User: The target is an XRE-family HTH domain transcriptional regulator from Actinomycetes.

Target sequence: MTDGNRTGSALQEQAVQHLCRVLRSARETRGLTQAQIAESAGMTRNHYQLLEAGRSATGDLANPRLSTICALANVLELPLGDLLA

Starting nanobody, numbered sequentially along the chain: QVQLVESGGGLVQAGGSLRLSCAASGRTSSINAIGWFRQAPGKEREFVAAIKWLLGTTYYADSVKGRFTISRDNAKNTVYLQMNSLKPEDTAVYYCAAKINTFNSYSAEAYDYWGQGTQVTVSS

Backbone model:
Amino acid sequence: MTDGNRTGSALQEQAVQHLCRVLRSARETRGLTQAQIAESAGMTRNHYQLLEAGRSATGDLANPRLSTICALANVLELPLGDLLA
Amino acid sequence: QVQLVESGGGLVQAGGSLRLSCAASGRTSSINAIGWFRQAPGKEREFVAAIKWLLGTTYYADSVKGRFTISRDNAKNTVYLQMNSLKPEDTAVYYCAAKINTFNSYSAEAYDYWGQGTQVTVSS
């Protein structure tokens, strides 16, 4: 869902929504808690929880680093591309 | 910090079996994978097997597939290497190692913490 922004902003929002869906689905399918994933990925549980909700610490749209996405792909044993598209 | 203690090494006849244990302590929730490596005299340390900590996915070197099984006791933070059908060429010091980073490499350089090693000797 877009907020009516220009095409570039809409693509970012779409990518974040996809990321959130994949993260939640992967976690639930694997029977994992948010705390377990966060600890394995080297991040705080609060940071992971916000990311799964599509948000940053300031309440803005999530903008995770590529290194964060790579760590999550490793921990959840997913192809990196599955988290992006 | 993660500490690793191996046990179970020894002398065994060819065709026999041994079970190695690797007890992990400390910040075990941060472990990405536990691996077993071995090093024979004059040779490079070589990968034997690994198990991903969280999901339990296993990996094996071709030379041990079908003979060795890596497993984890979830309740005890202990990883086992069941070694069956042992051959003289399996003789080595066996090390367990813990990887806390999330890189996709399972080579020795990717492992952050190492045990002291346990000798396995397979006589013909």

Reply: Every structure and binding effect here is a computational prediction, not a measurement.

User: Do L55→V and Y59→R together weaken the binder's interaction with the target?

Reply: Yes, the predicted interaction weakens sharply. Binder L55, in CDR2, rests against target R30, L32 and E77, while binder Y59 only grazes E77. The variant has no reliable docked position. Shorter valine may leave a gap, but the two mutations can't be judged separately.

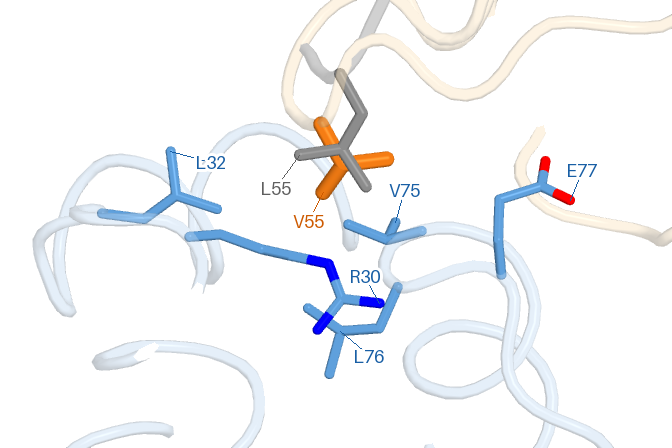
L55→V near target R30, L32 and E77, with the old side chain gray, the new one orange and target residues blue. In every panel, a dashed line is a polar contact in that particular model; the text goes by what most predictions agree on, which may be fewer bonds.

User: What is the expected affinity change for T102→N?

Reply: A predicted decrease. Binder T102, in CDR3, sits against target A71 and N74 and hydrogen-bonds to N74 through its backbone. Asparagine makes no lasting contact, and binder L55 loses target L32. The more polar side chain probably suits this spot less than threonine with its methyl group.

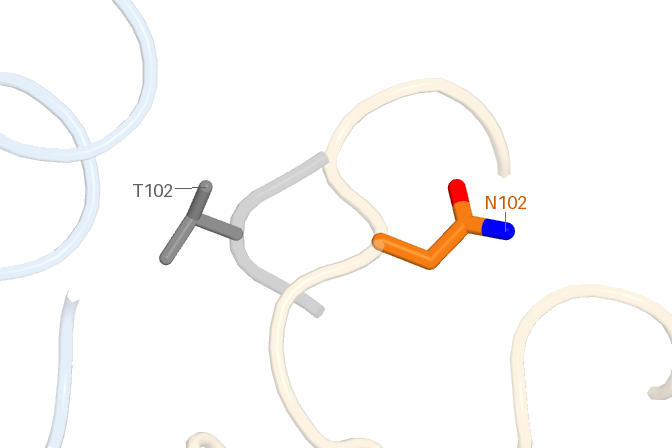
T102→N, with the old binder laid onto the new pose and no target residue close enough to draw.

User: Can I order N32→F with L55→Y without worrying about losing binding?

Reply: No, predicted binding drops steeply. Binder N32, in CDR1, hydrogen-bonds to target N74, which phenylalanine's side chain cannot do, and tyrosine puts a large ring in leucine's place. No dependable pose emerges, and either mutation could be responsible.

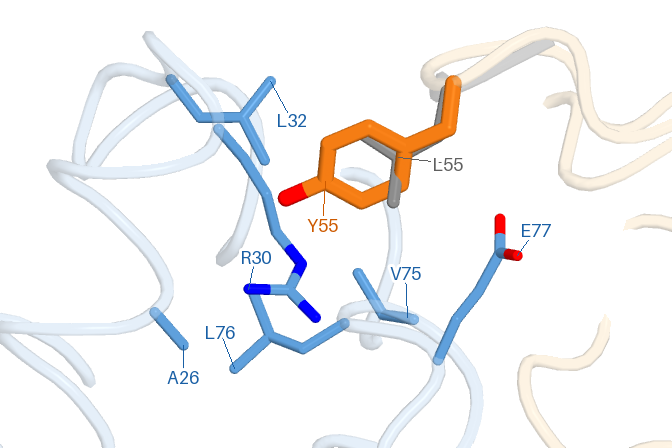
L55→Y laid onto the earlier design's pose, near target R30, L32 and E77.

User: With L55→F alone, does the binder hold on as well as before?

Reply: No, it is predicted to hold on far less well. Leucine's fit against target R30, L32 and E77 gives way to an uncertain placement of the whole binder. Phenylalanine is hydrophobic too, so size and shape seem to matter here.

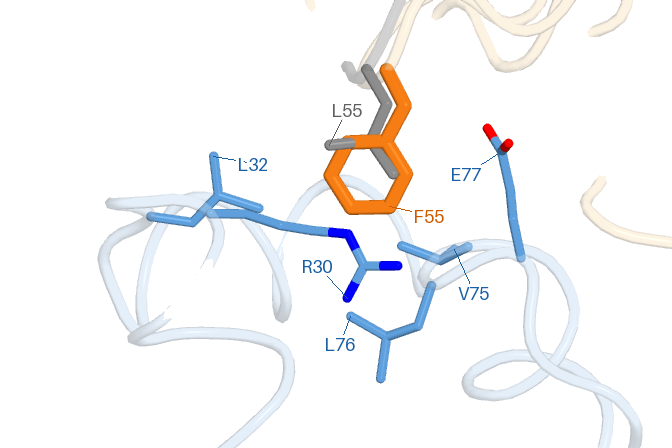
L55→F beside target R30, L32 and E77.

User: Does S29→G weaken the interaction?

Reply: No, the modelled interaction tightens, and this variant becomes the incumbent. Binder S29, in CDR1, hydrogen-bonds to target E39, whereas glycine only brushes E39 and S40. Losing a bond doesn't explain a gain, though glycine's flexibility may let the loop settle better.

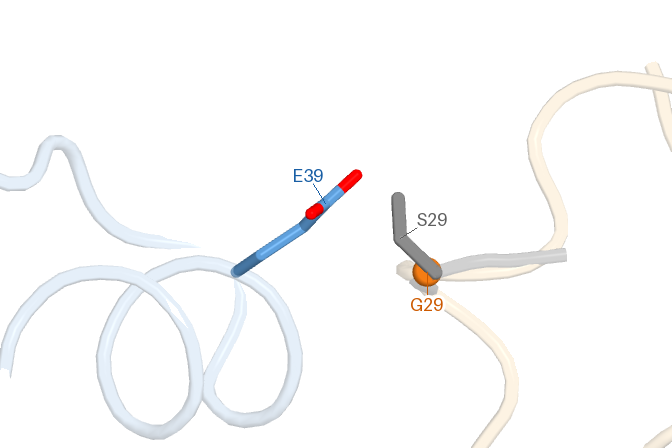
S29→G beside target E39.

User: What affinity change is expected from N104→Q?

Reply: None to speak of in the prediction, so the incumbent keeps N104. Both amides hydrogen-bond from CDR3 to target N74, and the extra methylene is apparently tolerated.

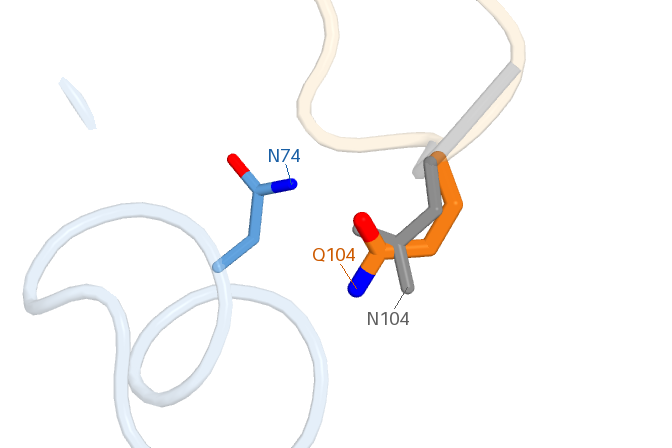
N104→Q beside target N74.

User: Can I order L55→Q without risking binding?

Reply: No, binding is expected to fall a long way. In the incumbent, binder L55 nestles among target R30, L32, L76 and E77. With glutamine, the binder finds no convincing placement. A polar amide is probably a poor partner for two leucines and the hydrocarbon stems of charged side chains.

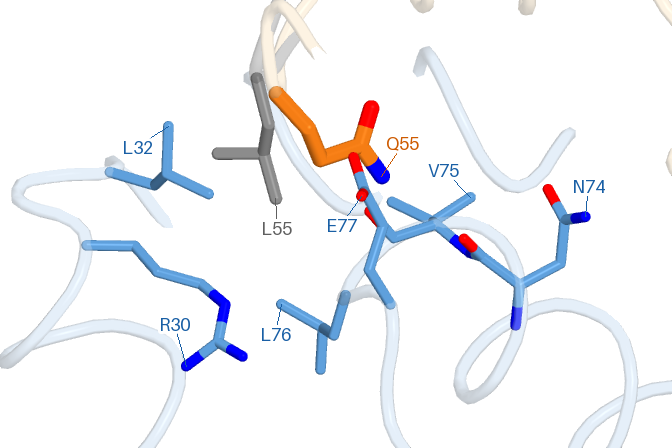
L55→Q laid onto the earlier design's pose, near target R30, L32, L76 and E77.

User: Does the L55→E variant grip the target as well as the incumbent?

Reply: No, its predicted grip is much weaker, and the docking again becomes uncertain. Glutamate could in principle pair with target R30, but it would also put a negative charge by E77 and the leucines. This patch appears to need leucine's shape as well as its nonpolar surface.

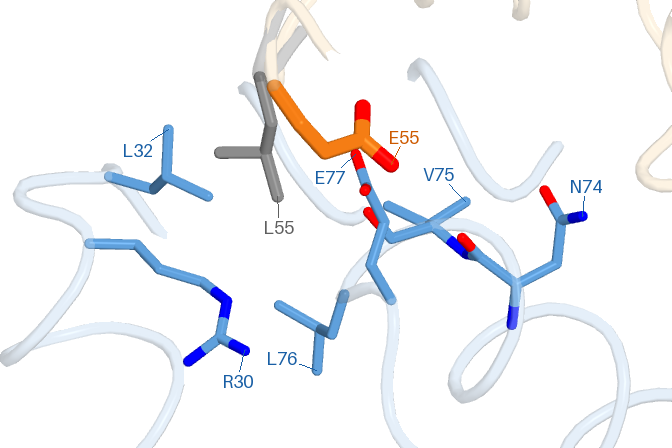
L55→E laid onto the earlier design's pose, near target R30, L32, L76 and E77.

User: Do S30→I and Y111→F together weaken the interaction?

Reply: No, the computed interaction strengthens, and both join the incumbent. Binder S30, in CDR1, hardly reaches target E39, while isoleucine lies against it, plausibly along its hydrocarbon stem. Binder position 111, in CDR3, has no persistent target contact with either ring. The new contact is suggestive, but neither mutation is tested alone.

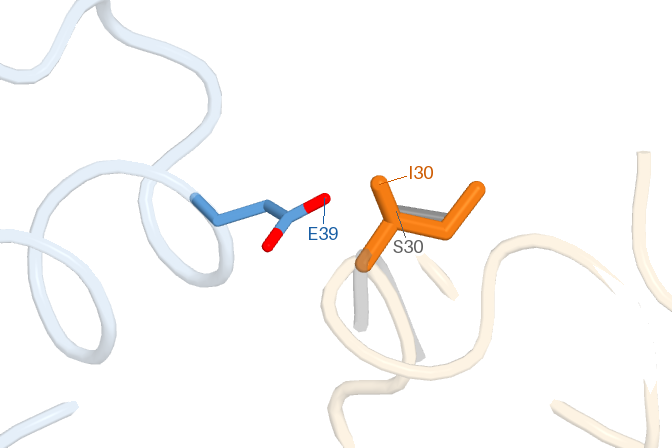
S30→I beside target E39.

User: What is the expected affinity change for K52→R?

Reply: A predicted increase, making this the incumbent. Binder K52, in CDR2, hydrogen-bonds to the backbone and side chain of target N74. Arginine keeps both bonds, and also leans against target E77 and forms a salt bridge with it. Its longer reach and broad guanidinium group likely let it serve both residues at once.

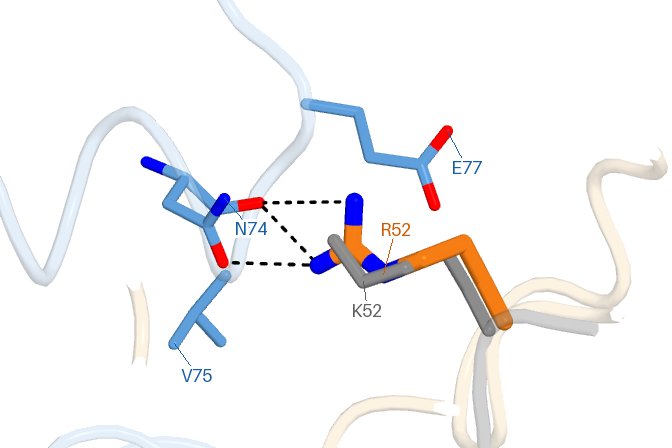
K52→R near target N74, V75 and E77.

User: Can I order G29→H without worrying about losing binding?

Reply: No, predicted binding drops. Like glycine, histidine only skims target E39 and S40, but binder R27 loses its salt bridge to E39 and binder I30 loses its contact there. The added bulk may shift CDR1 out of place.

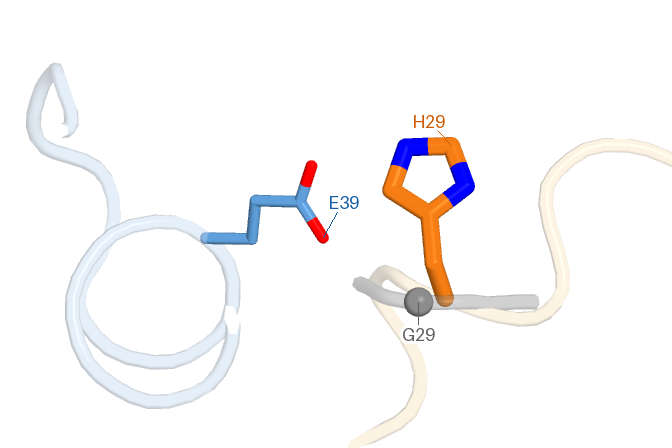
G29→H beside target E39.

User: With R27→N and T57→R, does the binder hold on as well as before?

Reply: No, the modelled hold is far weaker. In CDR1, binder R27's salt bridge to target E39 dwindles to a glancing contact. In CDR2, binder T57's hydrogen bond to target E77 becomes mere packing, with no salt bridge despite arginine's charge. Two polar links vanish together, so their shares of the loss are unclear.

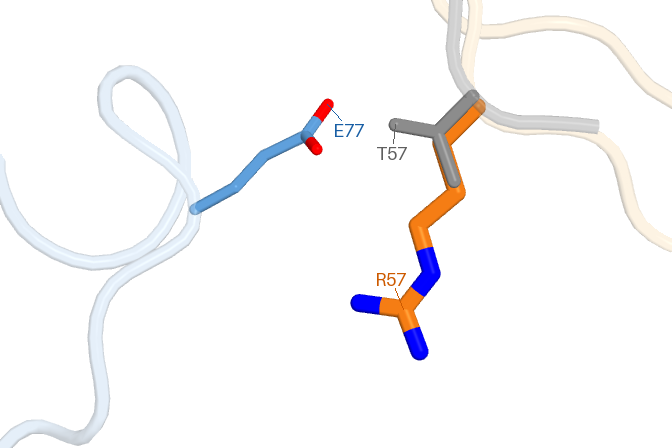
T57→R beside target E77.

User: Do R52→K and T57→I together weaken the interaction?

Reply: Yes, the predicted interaction weakens greatly, with no trustworthy pose. Binder R52 engages target N74 and E77, and binder T57 hydrogen-bonds to E77. Lysine at 52 docks in the earlier incumbent, so suspicion falls on isoleucine, which lacks threonine's hydroxyl, though T57→I is not tested alone.

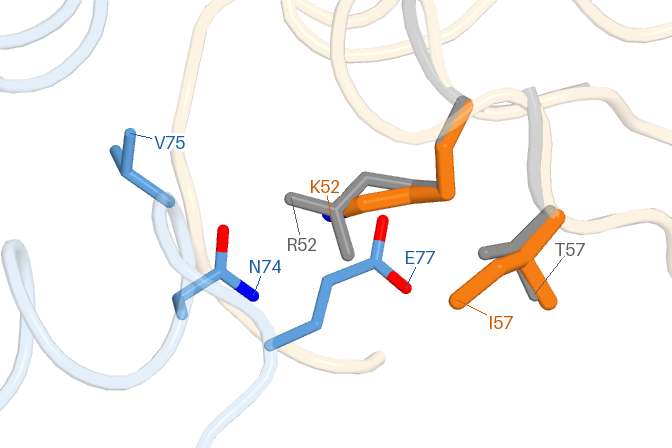
R52→K and T57→I laid onto the earlier design's pose, near target N74, V75 and E77.

User: What affinity change is expected from G29→D?

Reply: A large predicted decrease. Where glycine just brushes target E39 and S40, aspartate brings a negative charge close to E39, and binder I30 loses its contact with that glutamate. Repulsion likely adds to the cost of putting a side chain here.

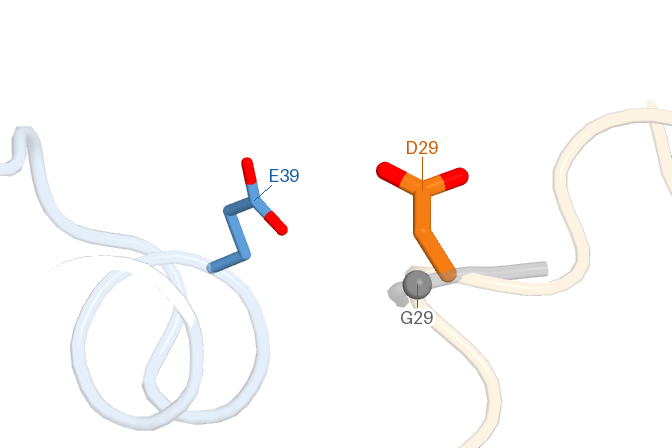
G29→D beside target E39.

User: Can I order R27→V and keep the binding?

Reply: No, binding is expected to drop. Short, uncharged valine trades the salt bridge with target E39 for a faint touch. Binder L54 gains a contact with target Q36, apparently too little to compensate. This single mutation suggests that arginine's charge and reach matter.

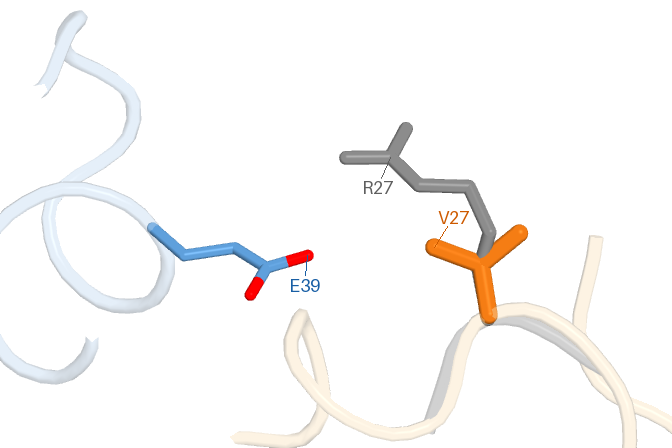
R27→V beside target E39.

User: Does the T102→P variant hold onto the target as well as before?

Reply: No, it is predicted to hold on less well. Proline keeps threonine's contacts with target A71 and N74, including the backbone hydrogen bond, and binder F103 newly meets target S67, C70 and A71. However, binder N104 loses its hydrogen bond to N74. The rigid ring may reshape CDR3 at a cost the added packing doesn't repay.

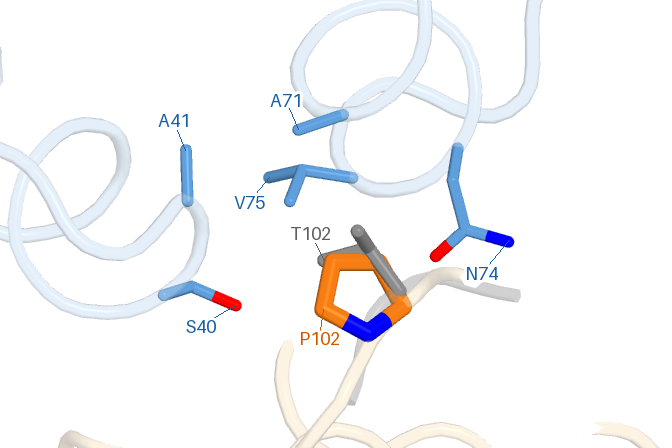
T102→P near target S40, A41, A71, N74 and V75.

User: Which design comes out best overall?

Reply: The one carrying S29→G, S30→I, K52→R and Y111→F. It is predicted to bind far better than the starting nanobody, with a confidently modelled interface.

Final sequence: QVQLVESGGGLVQAGGSLRLSCAASGRTGIINAIGWFRQAPGKEREFVAAIRWLLGTTYYADSVKGRFTISRDNAKNTVYLQMNSLKPEDTAVYYCAAKINTFNSYSAEAFDYWGQGTQVTVSS

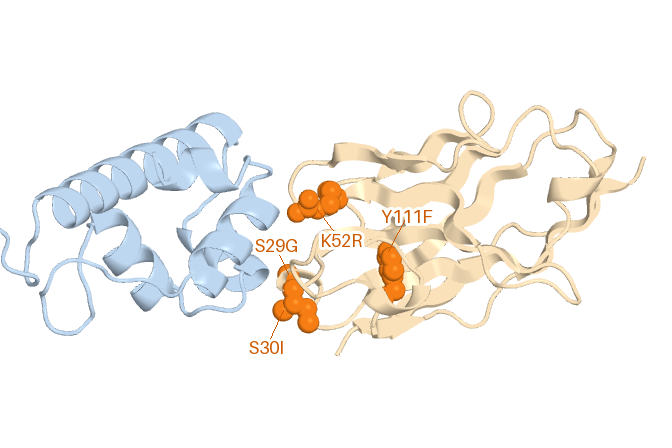
The whole final complex, with the target pale blue, the binder pale orange and side chains that differ from the start as orange spheres.

User: What does this target want from a binder?

Reply: The predictions favor leucine at binder position 55, fitted against target R30, L32 and E77, with binder L54 also covering L32. Aromatic, polar and acidic replacements at 55 all fare badly.

Around target N74, they favor hydrogen-bonding partners: binder N32, R52, the backbone of T102 and an amide at 104, either asparagine or glutamine. Threonine at 102, which also covers target A71, beats both asparagine and proline. Target E77 is best served by arginine at binder 52 and threonine's hydroxyl at 57, although 57 only changes in paired mutations.

At target E39, they favor binder R27 for the salt bridge, glycine at 29 and probably isoleucine at 30, whose benefit is not separated from that of F111. They disfavor removing the charge at 27 and adding bulk at 29, above all an acidic side chain facing E39.